The target is protein E6 from Papillomaviridae.

Target sequence: MWKIQQFLPHLMENLFPTGLRDYCSYFDIPFFDLKLPCIFCKNICNLVDLAQFFEKKLCIVWRQHVAHACCEKCLTLCARYGSEHHCVCSVKAENLHGLIRQPLQNILLRCNYCFRVLTASEKVDLVTGGRYCWLVRGHWRAICSLCATKEL

Starting nanobody, numbered sequentially along its chain: EVQLVESGGGLVQPGGSLRLSCAASGFTFSSNDHIHWVRRAPGKGEELVARLKIKNGRTYYADSVKGRFTISADISKNTAYLQMNSLRVEDTAVYYCARVSYDYDSSGILVPFAHWGQGTLVTVSS

The predicted pose of the binder on its target:
């Protein structure tokens, strides 16, 4: 009264790394030799694109068995598009922990403009500065210190 | 024809041991290869249990099996193994062997591919 079901081939993609460091280690490719297309524009990401992708802790997307990253230009456009079209609410940073019932240091915040993950000190600065957080596509956004200085 | 055939599954009591084998045919394990053991428990999704990189012997283990399971390969026999010790009821699953390798397309983009075995059932019960 039981059946052994065939394992589905799409599980192959669950075996593959989703981080750039793990990708390089898995396939024995030096970072400087990486050839990864951008998921949006399909052009090969240059070294600056990949360094920023890594620094921002973004994940590789596997499509049709090919690993994709995201170039800086497309990432910036996607961040802006999301904040303009998919923002559902805003809240002062000082109130965010109470709204989602987690300490602020445990809440992942990305920058609205560059997608950088905000540091603990940047989160504290949001609170002391009376700054806002926005809910975009189920994820919380704010403005990182670097992008805040550039808005001048 | 490329095949991976698992064997060594069966019924075992908690605390027992089993050794699973994954015999490859139609190709030989090479330095580009990773061998994986993946399990699927009844009513649950798939879990990567262990991975072995042929080139340098580097391994990965799921936290649920660290210290109890050991992945290995014997290249001369073209066979990979999973030694399972201190088995628990929650280790009950169908265990699959998978080989991942890769090639490069005309643009120099890495394209991985995989082969899967049919699985071997491991039942841990008292």
């Amino acid at each position: 009264m039981w059946k052994i079901q065939q394992f589905l081939p799409h599980l192959m993609e669950n075996l593959f790394p989703t981080g750039l460091r793990d990708y390089c280690s898995y396939f024995d490719i030096p970072f400087f030799d990486l050839k990864l297309p951008c998921i949006f524009c399909k052009n090969i990401c240059n070294l600056v694109d990949l360094a920023q992708f890594f620094e921002k802790k973004l994940c590789i997307v596997w499509r049709q068995h090919v690993a994709h990253a995201c170039c800086e230009k497309c990432l910036t456009l996607c961040a802006r598009y999301g904040s303009e079209h998919h923002c559902v609410c805003s809240v002062k940073a000082e109130n965010l922990h109470g709204l989602i019932r987690q300490p602020l240091q445990n809440i992942l915040l990305r920058c609205n403009y560059c997608f950088r993950v905000l540091t603990a000190s940047e989160k504290v600065d949001l609170v002391t500065g009376g700054r806002y957080c926005w809910l975009v596509r189920g994820h919380w956004r704010a403005i990182c210190s670097l992008c805040a200085t550039k808005e001048l | 024809e490329v095949q991976l055939v698992e064997s060594g599954g069966g019924l075992v009591q908690p605390g027992g041991s089993l050794r699973l084998s994954c015999a490859a045919s139609g190709f030989t394990f090479s330095s580009n290869d990773h061998i994986h053991w993946v399990r699927r428990a009844p009513g649950k999704g798939e879990e990567l249990v262990a991975r072995l990189k042929i080139k340098n012997g580097r391994t990965y283990y799921a936290d649920s099996v660290k210290g109890r399971f050991t992945i290995s390969a014997d290249i001369s026999k073209n066979t990979a193994y999973l030694q399972m010790n201190s088995l628990r009821v929650e280790d009950t699953a169908v265990y699959y062997c998978a080989r991942v390798s890769y090639d490069y397309d005309s643009s120099g983009i890495l394209v991985p591919f995989a082969h899967w075995g049919q699985g071997t059932l491991v039942t841990v019960s008292s």

All structures and binding outcomes here are computed predictions, not measurements.

The first trial, Y102G/G108Y/L110Y, is predicted to hurt binding badly. In the starting binder, CDR3 residues Tyr102 and Leu110 both rest against target Phe27, while Gly108 grazes target Lys35. The variant cannot be placed reliably on the target, so no new contacts explain the loss. The start remains the running best.

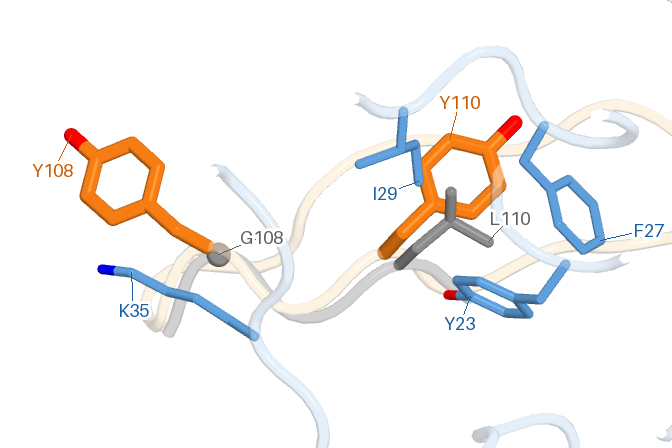
L110Y and G108Y, with old side chains gray, new ones orange and target Tyr23, Phe27, Ile29 and Lys35 blue. Throughout, dashed lines are the polar contacts of just the one model drawn; the description keeps to bonds found in a majority of the models.

With H34N/L52I/V100A/P112H, predicted affinity decreases relative to the running best. In CDR3, His112 keeps the proline's contacts and adds hydrogen bonds to target Tyr23 and His65. However, Ala100 no longer reaches target Tyr26, and binder Lys53 loses its salt bridge to target Asp28. The added bonds evidently do not offset the combination's costs.

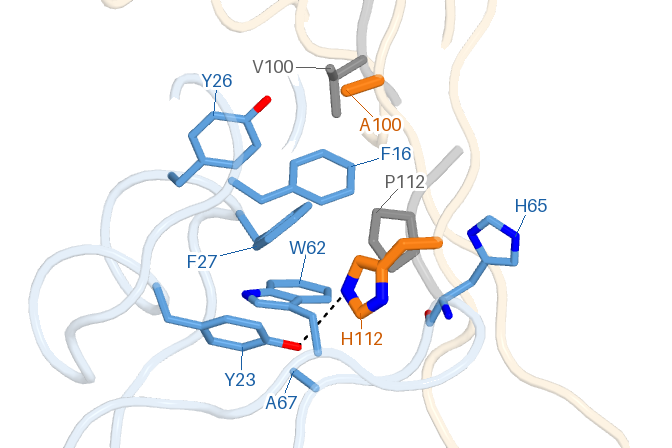
P112H and V100A among target Phe16, Tyr23, Tyr26, Trp62 and His65.

Y102G/L110I/V111Y/P112A is modelled as about level with the running best, which stays. Binder positions 102 and 112 lose target Phe27, while Ile110 adds target Ile29 and Tyr111 meets target Val66. Ala112, which has the backbone NH that proline lacks, hydrogen-bonds through its main chain to target His65. Gains and losses may cancel.

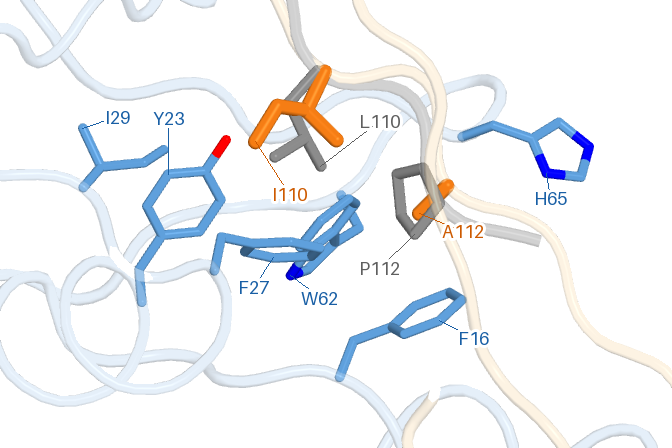
P112A and L110I beside target Phe16, Phe27, Ile29 and His65.

The N32H/H34N/L110I mutant is expected to bind more avidly than the running best, and is carried forward. In CDR1, position 32 makes no lasting contact either way, and Asn34 preserves the histidine's packing and hydrogen bond with target Tyr26. Ile110 spans target Phe27 and Ile29, where leucine met only Phe27. That extra hydrophobic contact may help, but no change is isolated.

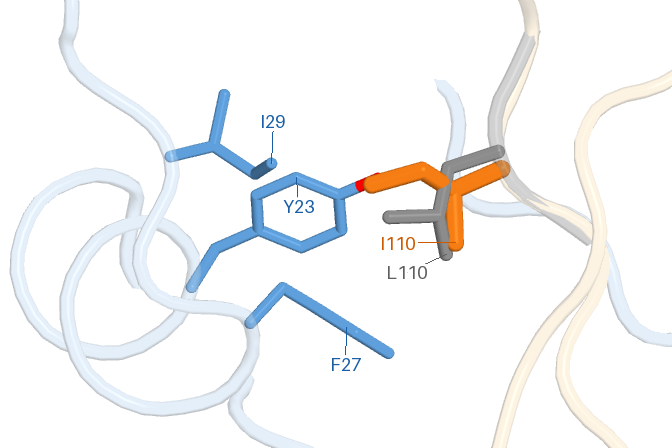
L110I beside target Tyr23, Phe27 and Ile29.

The N34D/S107L/G108D/I110L variant is predicted to bind far less tightly than the running best. Binder Asp34 loses the hydrogen bond to the backbone of target Tyr26 and most of the packing, and binder Val100 also leaves that tyrosine. Charged aspartate cannot donate a hydrogen bond as asparagine can, which may contribute. Contacts at the other three positions are essentially unchanged.

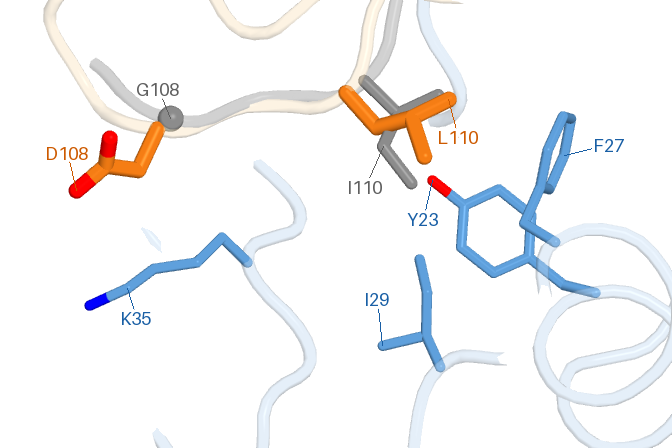
I110L and G108D near target Phe27, Ile29 and Lys35.

I110L/P112A seems to help binding in the prediction, and becomes the running best. Binder Leu110 gives up target Ile29. Ala112 keeps the proline's contacts with target Phe16, Phe27 and Trp62 and adds two main-chain hydrogen bonds to target His65. The salt bridge from binder Lys53 to target Asp28 also returns. Backbone pairing is a plausible source of the gain, although the third trial included it without net benefit.

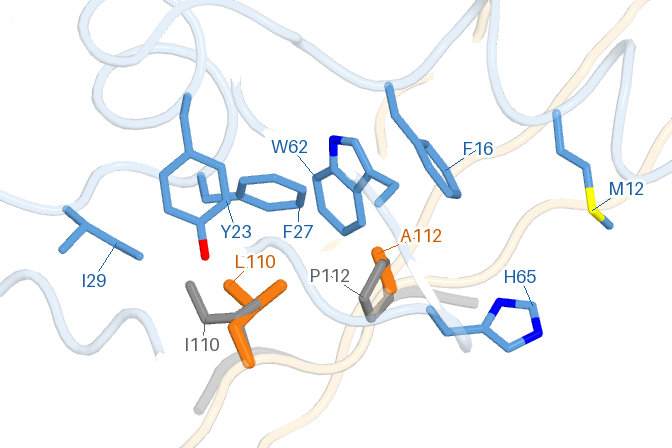
P112A and I110L among target Phe16, Phe27, Ile29, Trp62 and His65.

For V100D/D103Y/L110I, computed affinity falls below that of the running best. Binder Asp100 loses target Leu15 and hydrogen-bonds to target Tyr26, while binder His36 loses its own bond to that residue. Position 103 stays out of steady contact, and Ile110 regains target Ile29. Placing a carboxylate in this hydrophobic patch probably costs more than its bond returns.

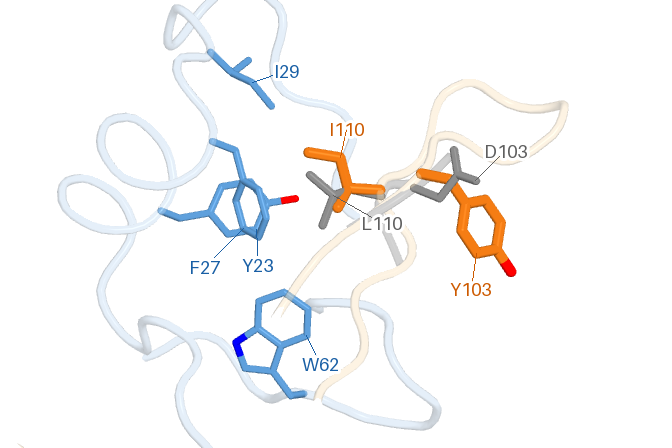
L110I and D103Y with target Tyr23, Phe27, Ile29 and Trp62.

N34G/R51K is a predicted regression from the running best. Asn34 in CDR1 and Arg51 in CDR2 both lie against target Tyr26, and their smaller replacements hardly reach it. This suggests that the aromatic ring, presented on a target helix, benefits from being covered.

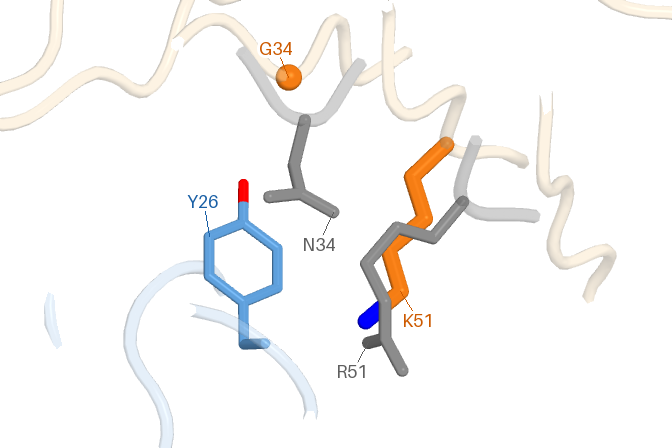
N34G and R51K around target Tyr26.

The N34D/S107D/L110V mutant is expected to bind less avidly than the running best. Binder Asp34 stays against target Tyr26 this time, and Val110 touches target Tyr23 as well as Phe27. Asp107 loses the serine's main-chain hydrogen bond to target Lys35, forming no salt bridge in its place, and binder Lys53 releases the backbone of target Ser25. These lost bonds may explain the decline.

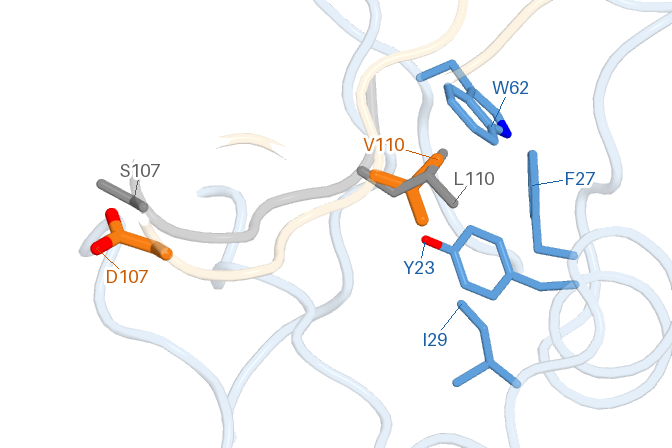
L110V and S107D with target Tyr23, Phe27 and Ile29.

The Y102M/S107Y/G108D/A114Y variant binds less tightly than the running best in the model. Binder Met102 retains target Phe27, Tyr107 keeps the main-chain bond to target Lys35, and Asp108 only brushes that lysine, as glycine did. Tyr114 adds target Met12 and His65 to its Phe16 contact. Binder Lys53 again lets go of target Ser25, but the contacts do not clearly explain the result.

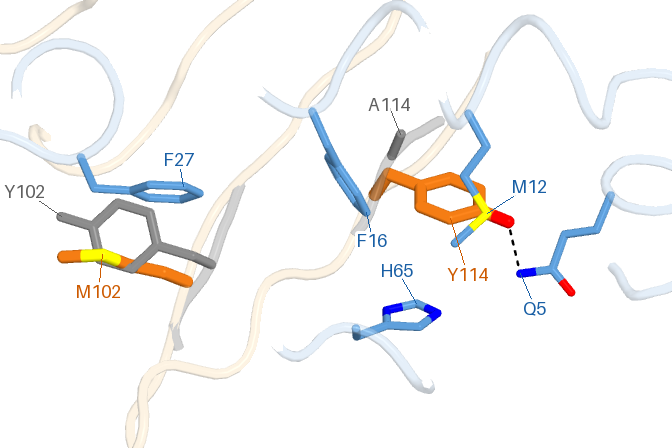
A114Y and Y102M near target Met12, Phe16, Phe27 and His65.

K53R/R58S/G108Y/A112Q is predicted to hurt binding severely. In the running best, Lys53 holds target Ser25, Tyr26 and Asp28, Ala112 fits against three target aromatics, and Arg58 and Gly108 are peripheral. The variant yields no dependable complex, so crowding at position 108 or 112 is only a possibility.

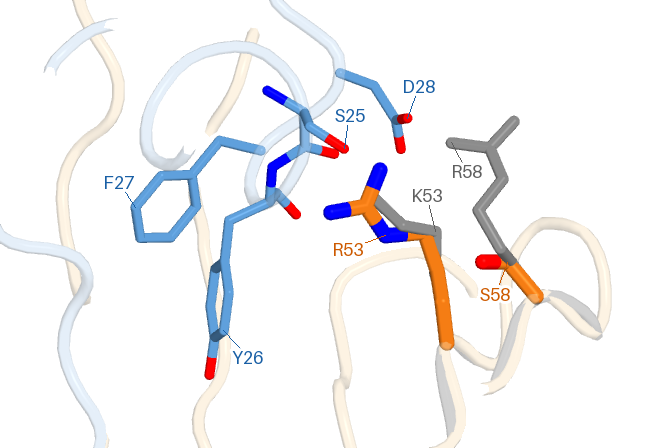
K53R and R58S, laid onto the earlier design's pose, beside target Ser25, Tyr26, Phe27 and Asp28.

With R51K/K53R, modelled affinity decreases relative to the running best, although both charges are conserved. Binder Arg53 keeps the hydrogen bonds to the target backbone and the salt bridge to target Asp28, but loses its packing there. Lys51 again scarcely reaches target Tyr26, suggesting that arginine's flat guanidinium group covers the ring better.

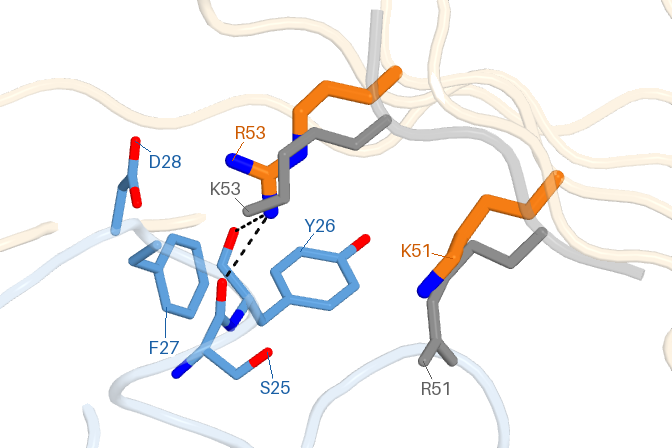
K53R and R51K beside target Ser25, Tyr26 and Asp28.

Y102N/S107R brings no clear predicted change from the running best and is not kept. Binder Asn102 still contacts target Phe27, so an aromatic ring seems unnecessary there. Arg107 trades the main-chain bond to target Lys35 for glancing contacts with target Lys35, Lys42 and Ile44. Binder Asn34 and Arg58 gain hydrogen bonds, perhaps compensating as Lys53 loses one along with its salt bridge.

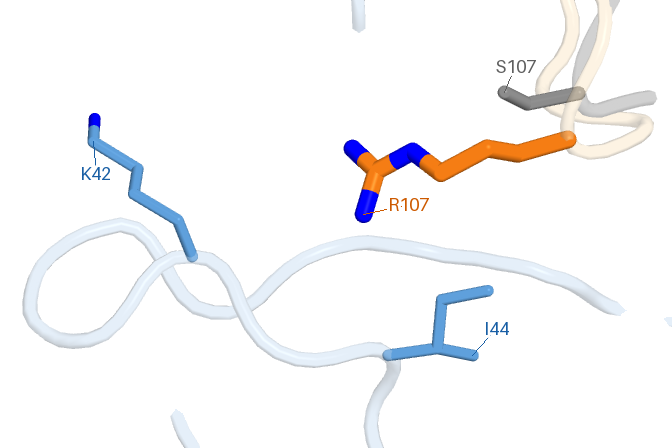
S107R near target Lys42 and Ile44.

The A98I/V100W/S107W/L110T mutant is expected to bind far less avidly than the running best. Beforehand, binder Ala98 skims target Leu15, Val100 sits against target Leu15, Phe16 and Tyr26, Ser107 bonds to target Lys35, and Leu110 meets target Phe27. No reliable arrangement emerges afterward. The bulk at 98 and 100 may overfill the space, but no contacts confirm this.

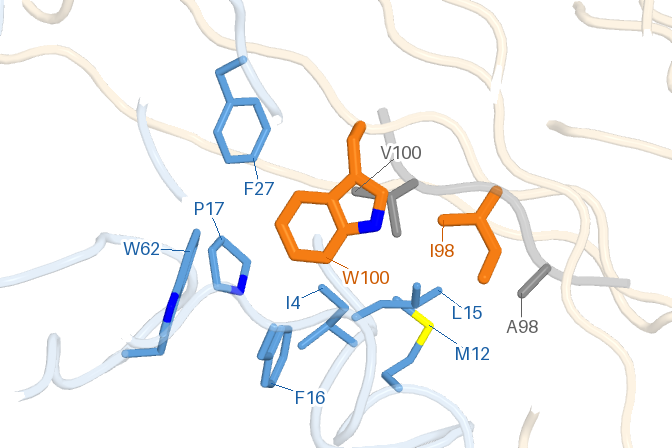
V100W and A98I with target Met12, Leu15, Phe16 and Trp62.

The N34H/L52I/V100A/S107G variant is predicted to bind more tightly than the running best, and replaces it. Binder His34 stays on target Tyr26, Gly107 keeps the bond to target Lys35, and position 52 still makes no lasting contact. Ala100 leaves target Tyr26 but retains Leu15 and Phe16. Binder His36 switches its hydrogen bond from target Tyr26 to the Leu15 backbone, while framework Arg40 and Glu46 gain bonds to the backbones of target Pro9 and Leu11. The smaller residue at 100 may let the binder settle differently. L52I/V100A also appeared in the losing second trial, so context appears to matter.

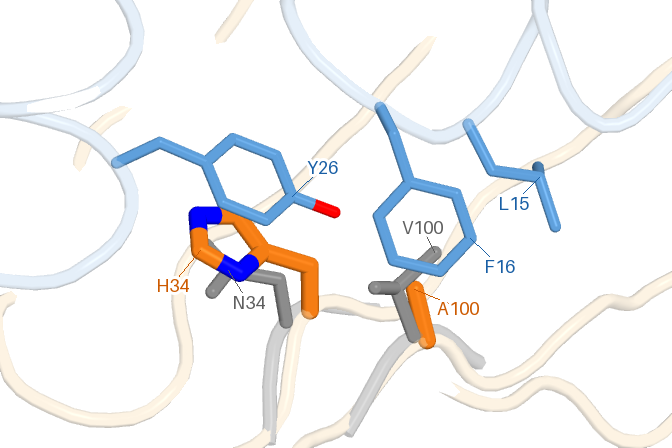
V100A and N34H beside target Leu15, Phe16 and Tyr26.

Y104F/A112Y/A114G is predicted to hurt binding greatly. In the running best, Tyr104 grazes target Ile29, Ala112 nestles against target Phe16 and Trp62 while bonding to His65, and Ala114 touches target Met12. The variant has no trustworthy placement. Tyrosine may be too large at 112, consistent with the losses of variants carrying histidine or glutamine there.

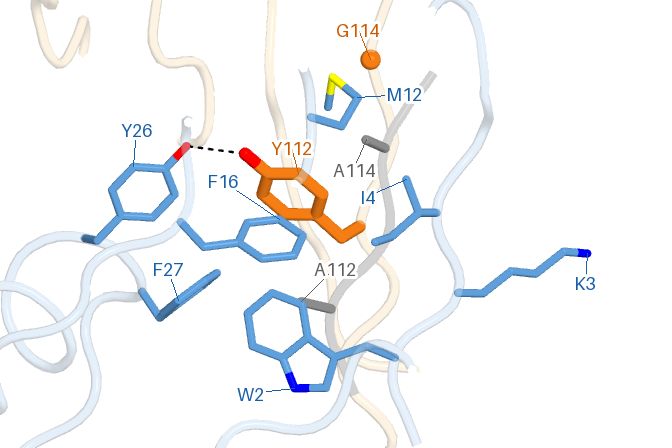
A112Y and A114G with target Met12, Phe16, Tyr26 and Phe27.

The best design overall comes from the fifteenth trial. It differs from the start by N32H/L52I/V100A/S107G/P112A and ranks far above it in predicted binding, with a confidently modelled interface.

Final sequence: EVQLVESGGGLVQPGGSLRLSCAASGFTFSSHDHIHWVRRAPGKGEELVARIKIKNGRTYYADSVKGRFTISADISKNTAYLQMNSLRVEDTAVYYCARASYDYDSGGILVAFAHWGQGTLVTVSS

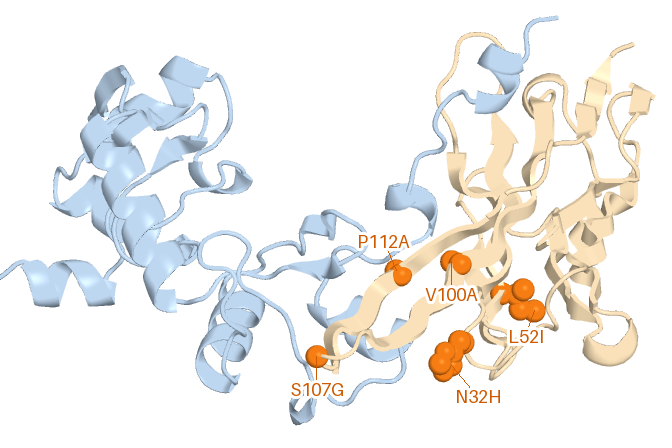
The final complex, with the target pale blue, the binder pale orange and side chains that differ from the start as orange spheres.

The predictions favor a binder that meets the target's hydrophobic surface with small side chains and hydrogen-bonds to its backbone, though every trial combines changes, so single-position preferences are inferences. Alanines at binder positions 98, 100, 112 and 114 cover target Met12, Leu15, Phe16 and Trp62, with the backbone of 112 pairing to target His65. Leucine or isoleucine at 110 suits target Phe27, and histidine or asparagine at 34 suits target Tyr26. Binder Lys53 and Lys55 supply positive charge for target Asp28, and the backbone of Gly107 holds target Lys35. Binder His36 and framework Arg40, Glu46, Tyr96 and Trp116 engage the target stretch from Leu8 to Leu15. Binder position 102 appears tolerant. The predictions disfavor variants with aspartate at 34 or 100, glycine at 34, lysine at 51, bulky residues at 98, 100 or 112, or tyrosine or aspartate in place of Gly108.